Scientist: The target is a polymerase nucleotidyl transferase domain-containing protein from Bacillota, possibly just one domain of it, and the binder is a nanobody.

Target sequence: MSKQIFTIENITALVKPLAQKYHVKEVYLFGSYVRGEADENSDLDFLVFGGEGFKITHIFAFGEELREILQKCVDVFEINEINQDSEFYKTIMREKVLVV

Starting nanobody: DVQLVESGGGLVQPGGSLRLSCAASGFTGRIYAEGWFRQAPGKEREFIGAIDASDGDTYYADSEQGRFTISRDNSKNTLYLQMNSLRPEDTAVYYCAKRVGYTDGSEDYGYKDYWGQGTLVTVSS

Where is the site?

Colleague: It spans a helical face of the target, including Ile56, Thr57, Phe60 and Glu64, the strand from Val76 to Glu78, and the stretch from Glu81 to Phe88. The nanobody meets it with framework residues and its three binding loops, the CDRs. Numbering is sequential along each chain, without an antibody scheme. All structures and outcomes here are a model's predictions, plausible but untested by experiment.

Scientist: What does E34D in the binder's CDR1 do?

Colleague: Computed binding stays about level. Both acids only graze target Phe60, so shortening the side chain seems to alter little. The starting design remains the parent, the best design so far, on which new variants are built.

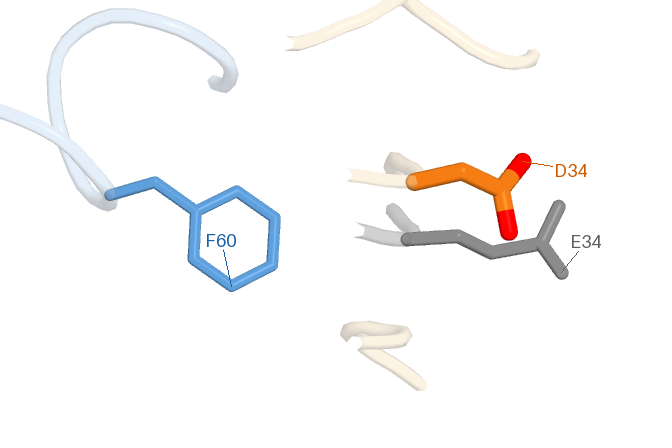
E34D beside target Phe60, with the old side chain gray, the new one orange and the target blue. In every panel, a dashed line is a polar contact in that particular model; the description keeps to bonds found in a majority of the models.

Scientist: And A33V+Y109V, in CDR1 and CDR3?

Colleague: That variant ranks better and becomes the parent. Binder Val33 keeps alanine's contacts with target Ile56 and Phe60 and adds Thr57. Binder Val109 still lies against target Phe88, as tyrosine does, but also reaches Ser86 and forms a backbone-to-backbone hydrogen bond with Asn83, which binder Tyr102 now touches too. Valine may fill space at one position and let the backbone approach at the other, but neither change can be credited alone.

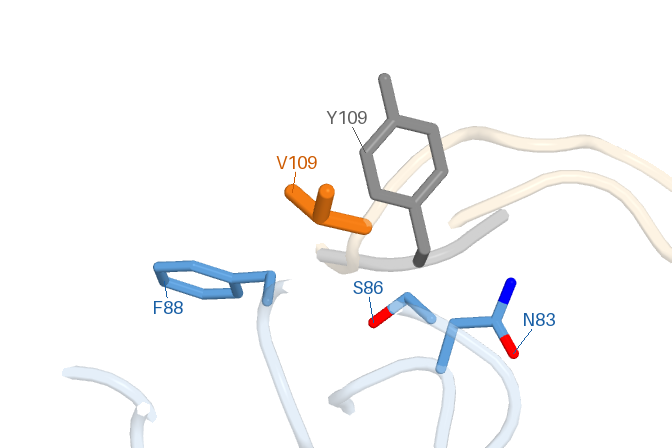
Y109V with target Asn83, Ser86 and Phe88.

Scientist: What about T103Y in CDR3?

Colleague: Predicted affinity decreases. Neither residue makes lasting contact with the target. Elsewhere, binder Tyr102 leaves target Asn83, while binder Arg99 gains a salt bridge to target Glu81. The cost may be indirect, through the loop's shape.

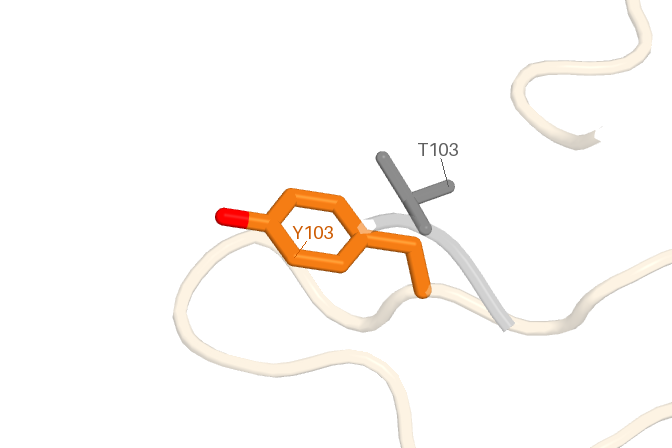
T103Y, with the old binder overlaid on the new pose.

Scientist: How does V33R+R99M fare?

Colleague: It ranks far worse. In the parent, binder Val33 nestles against target Ile56, Thr57 and Phe60, while binder Arg99 in CDR3 touches target Ile59 and hydrogen-bonds to the Val76 backbone. The variant cannot be placed reliably, so its contacts are unknown. A long, charged side chain in a mostly hydrophobic patch could be responsible, as could losing arginine's hydrogen-bond donors at 99.

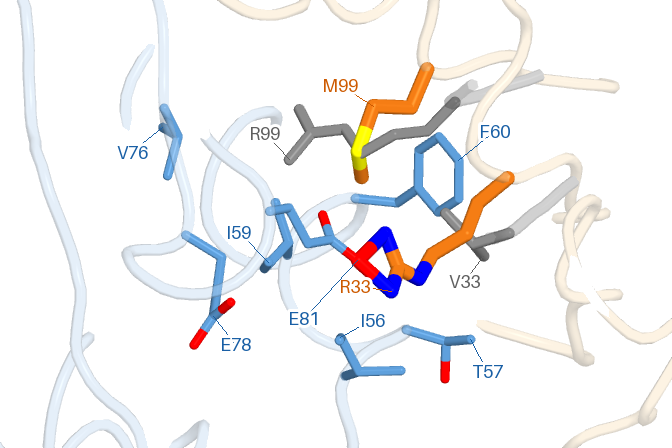
V33R+R99M with target Ile56, Thr57, Ile59, Phe60 and Val76.

Scientist: What happens with D57G+E107R, in CDR2 and CDR3?

Colleague: Computed binding goes down. Glycine gives up binder Asp57's salt bridge to target Lys55 and only brushes Thr57. Binder Arg107 reaches target Asn83, whereas the glutamate has no stable partner. Meanwhile, Asn83 loses its contact with binder Tyr102 and its hydrogen bonds to the backbones of binder Asp108 and Val109. That looks like a poor trade, though the two changes are not separated here.

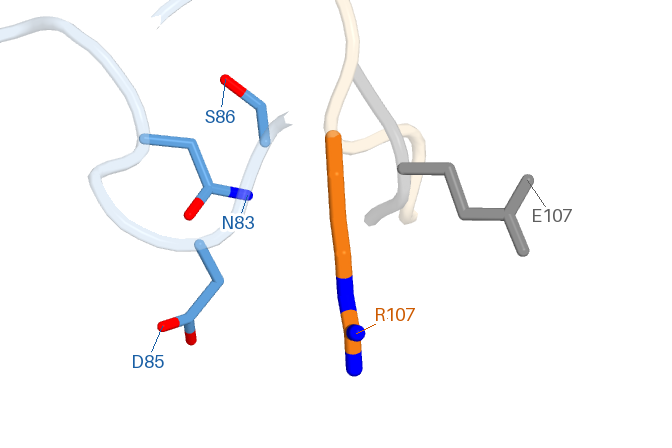
E107R with target Asn83, Asp85 and Ser86.

Scientist: And Y111P, further along CDR3?

Colleague: It is predicted to strengthen binding, and it is carried forward. Proline keeps tyrosine's contacts with target Phe77 and Glu81, but gives up the packing against Glu78 and the hydrogen bonds to the Val76 and Glu78 backbones. Binder Arg99 now rests against target Phe60 and Glu81, and binder Glu44 bonds to target Gln71, although binder Val33 loses target Ile56 and binder Asp108 loses its bond to target Asn83. A compact, rigid residue may seat the loop well enough to outweigh the losses.

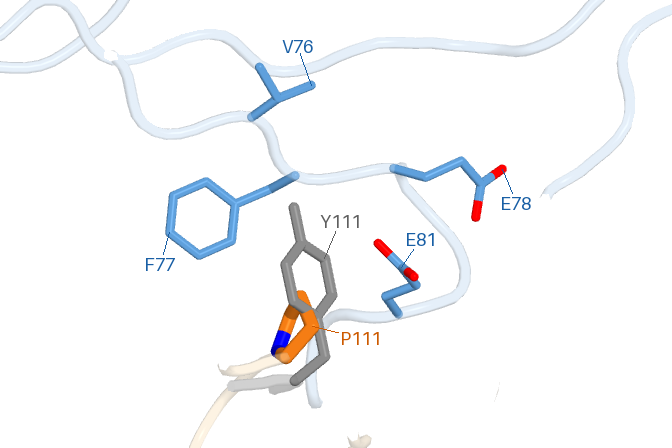
Y111P with target Val76, Phe77, Glu78 and Glu81.

Scientist: What does D57S do?

Colleague: Predicted affinity is essentially unchanged. Serine trades the salt bridge with target Lys55 for a glancing touch on Thr57. The bridge apparently adds little, perhaps because water competes for both charges. The parent keeps Asp57.

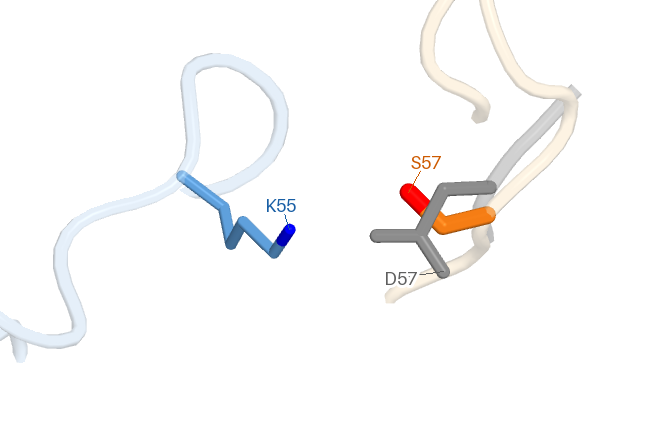
D57S with target Lys55.

Scientist: How about Y32K+G35Y, both in CDR1?

Colleague: The pair ranks about the same, so the parent stays. Binder Lys32 loses tyrosine's contact with target Glu81, while binder Tyr35 leans on target Phe60, which glycine hardly reaches. Other binder residues trade places: Asp113 replaces Phe37 against target Phe60, and Val33 replaces Asp52 against target Ile56. Gains and losses may cancel.

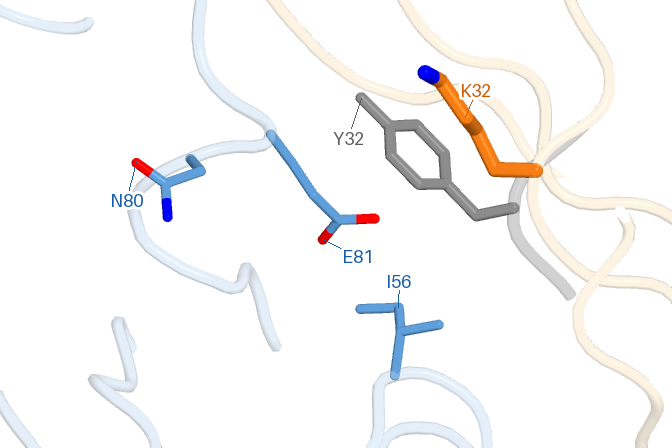
Y32K with target Ile56, Asn80 and Glu81.

Scientist: And Y59D+P111F, in CDR2 and CDR3?

Colleague: Computed binding goes down sharply. Binder Tyr59 lies against target Tyr22 and His58, and aspartate exchanges that packing for a salt bridge to target Lys55. Binder Phe111 keeps proline's partners and adds target Val76, but removes the backbone constraint. Either the lost aromatic packing or a bulkier, less constrained loop could explain the drop.

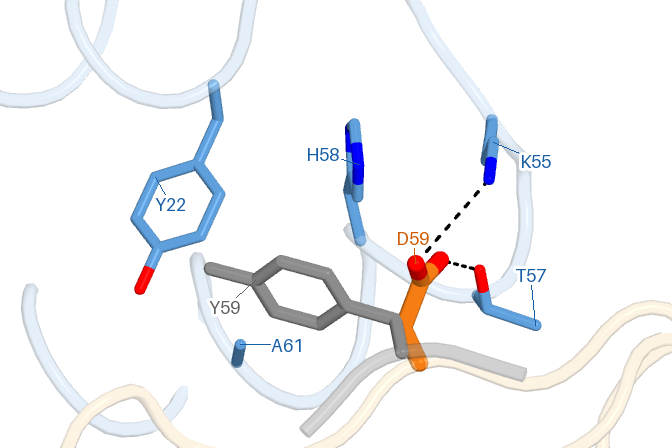
Y59D with target Tyr22, Lys55 and His58.

Scientist: What about G35L on its own?

Colleague: It ranks worse. Leucine makes fuller contact with target Phe60 than glycine does, but binder Val33, Phe47 and Ala97 all lose that ring, while binder Asp113 gains it. Since the tyrosine variant holds level, size alone is an unlikely explanation. Leucine's branched shape may displace useful neighbours.

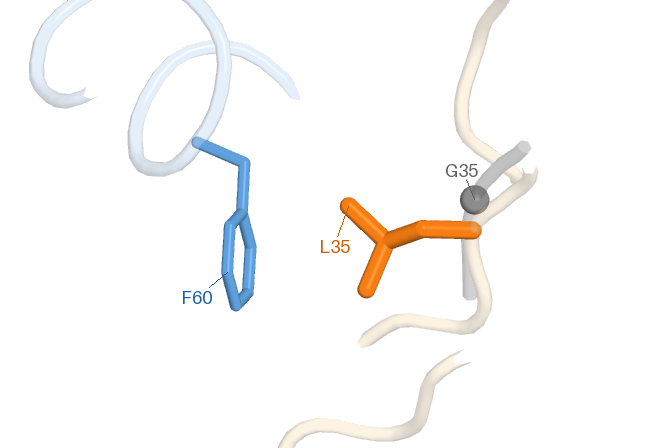
G35L with target Phe60.

Scientist: What comes of V109R+P111Y?

Colleague: Together they are predicted to weaken binding. Binder Arg109 gains a salt bridge to target Asp75 and touches Phe77 as well as Phe88, but lacks valine's backbone bond to Asn83. Binder Tyr111 keeps proline's partners and bonds to the target's Val76 backbone. The new polar contacts apparently fail to make up for what valine, proline or both provide.

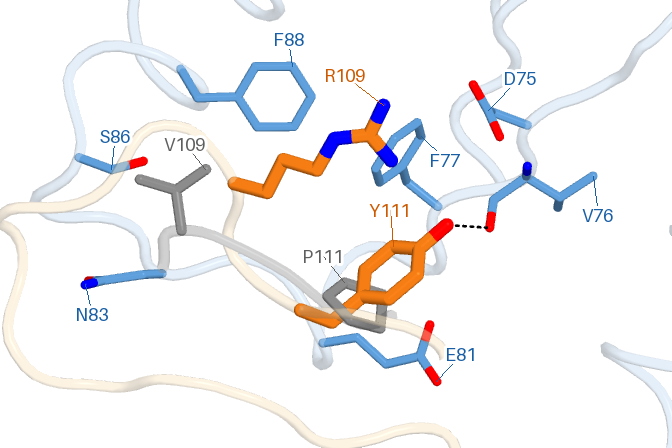
V109R+P111Y with target Asp75, Val76, Phe77, Asn83 and Phe88.

Scientist: And D108Y in CDR3?

Colleague: Predicted affinity increases, making this variant the parent. Aspartate only skims target Asn83. Binder Tyr108 rests against it, bonds to it through its own backbone, and also hydrogen-bonds to the target's Glu81 backbone. Binder Glu107 gains target Ser86, while binder Tyr102 withdraws from target Glu81, Ile82 and Asn83. A neutral ring with a hydrogen-bond donor probably suits this acidic stretch better than another negative charge.

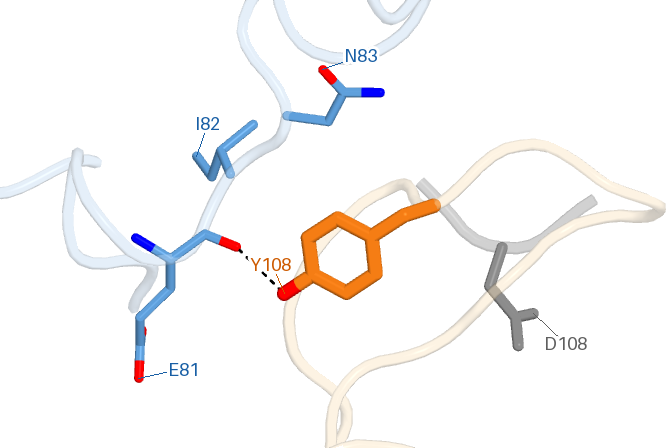
D108Y with target Glu81, Ile82 and Asn83, the old binder overlaid on the new pose.

Scientist: What does P111Y do alone in this parent?

Colleague: It ranks far worse. Tyrosine keeps the contacts with target Phe77 and Glu81 and even adds hydrogen bonds to the Val76 and Phe77 backbones, while binder Arg99 loses its packing against target Glu81. The contacts do not explain so large a drop, but it fits the idea that proline helps by shaping the loop.

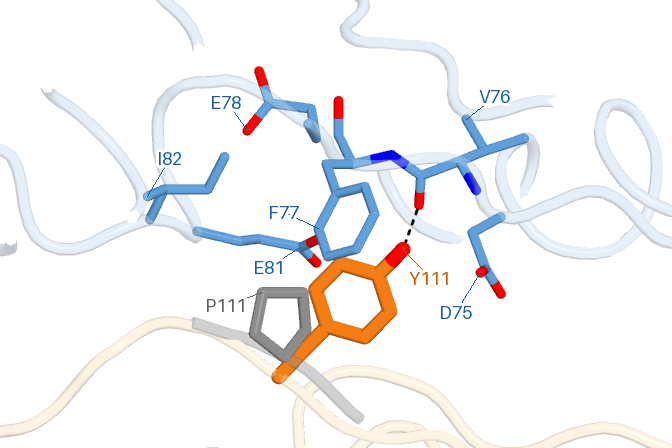
P111Y with target Val76, Phe77, Glu78 and Glu81.

Scientist: How does A53T in CDR2 fare?

Colleague: Computed binding holds steady, and the change is not kept. Neither alanine nor threonine engages the target consistently, which probably explains the tolerance, despite some shifts in the contacts of binder Tyr32 and Arg99.

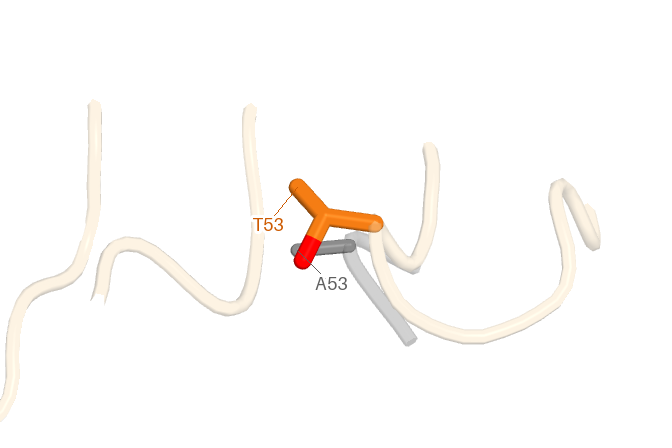
A53T in the binder.

Scientist: And V109P?

Colleague: This change is predicted to weaken binding. Proline retains valine's backbone bond with target Asn83 and its contact with Phe88, and adds Ser86. However, binder Tyr108 loses its hydrogen bonds to target Glu81 and Asn83, even as binder Tyr102 returns to that stretch. Restricting the backbone here may pull the neighbouring residue out of position.

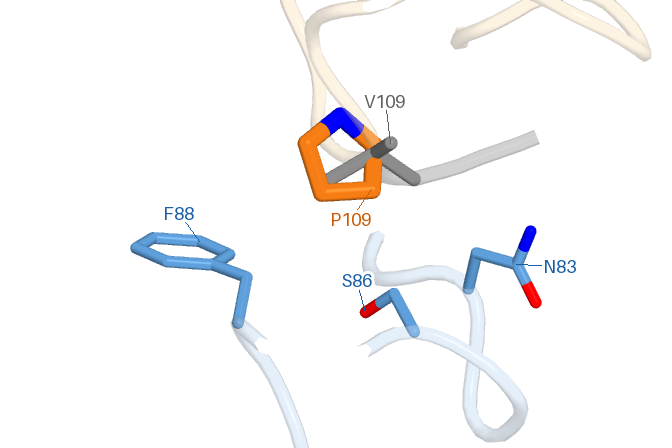
V109P with target Asn83, Ser86 and Phe88.

Scientist: What about D57W?

Colleague: It ranks level with the parent, which stays. The salt bridge to target Lys55 disappears, and tryptophan makes only faint contact with Lys55 and Thr57. As with serine, the charge seems dispensable.

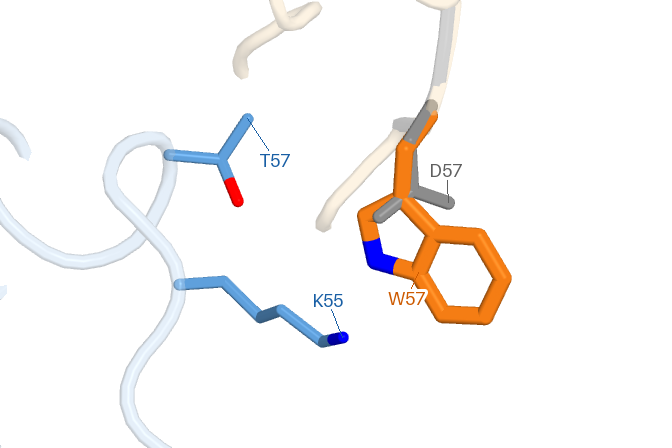
D57W with target Lys55 and Thr57.

Scientist: And D57Q+Y108A?

Colleague: Predicted affinity decreases. Binder Gln57 gives up the bridge to target Lys55. Binder Ala108 keeps the backbone bond to target Asn83, but loses the ring's packing there and the bond to target Glu81. Given the tolerance at binder position 57, losing tyrosine is the likelier cause, though the pair does not prove it.

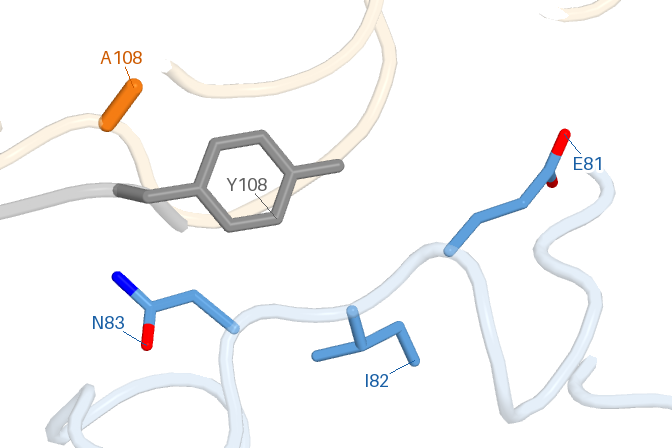
Y108A with target Glu81, Ile82 and Asn83.

Scientist: Which design is best overall?

Colleague: The one carrying A33V+D108Y+Y109V+Y111P. It ranks far better than the start, and its interface is predicted with confidence.

Its sequence: DVQLVESGGGLVQPGGSLRLSCAASGFTGRIYVEGWFRQAPGKEREFIGAIDASDGDTYYADSEQGRFTISRDNSKNTLYLQMNSLRPEDTAVYYCAKRVGYTDGSEYVGPKDYWGQGTLVTVSS

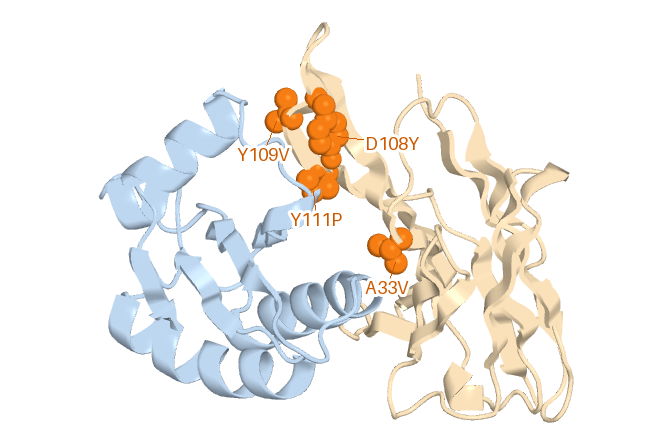
The whole final complex, with the target pale blue, the binder pale orange and the side chains that differ from the start as orange spheres.

Scientist: So what does this target want from a binder?

Colleague: On the helical face, the predictions favor hydrophobic packing around target Phe60, supplied by binder Val33, Phe37, Phe47 and Ala97, with binder Tyr59 against target Tyr22 and His58. Binder Arg99 links that face to target Val76 and Glu81. The evidence for binder positions 33, 59 and 99 comes only from paired changes. Binder Glu44 and Arg45 form salt bridges to target Arg67 and Glu64, respectively, though no variant tests them.

In CDR3, the predictions favor tyrosine at 108 and valine at 109, both holding target Asn83 through their backbones, and a compact proline at 111 against target Phe77 and Glu81. Binder position 57 tolerates both small and large side chains, and 53 accepts threonine.

They disfavor an aromatic residue at binder position 111, leucine at 35, tyrosine at 103 and proline at 109, along with the pairs that put a charge at 33, 59, 107 or 109 where there is none or the opposite one. Here, an extra salt bridge or hydrogen bond appears to matter less for computed binding than preserving the packing and the fit of the loop.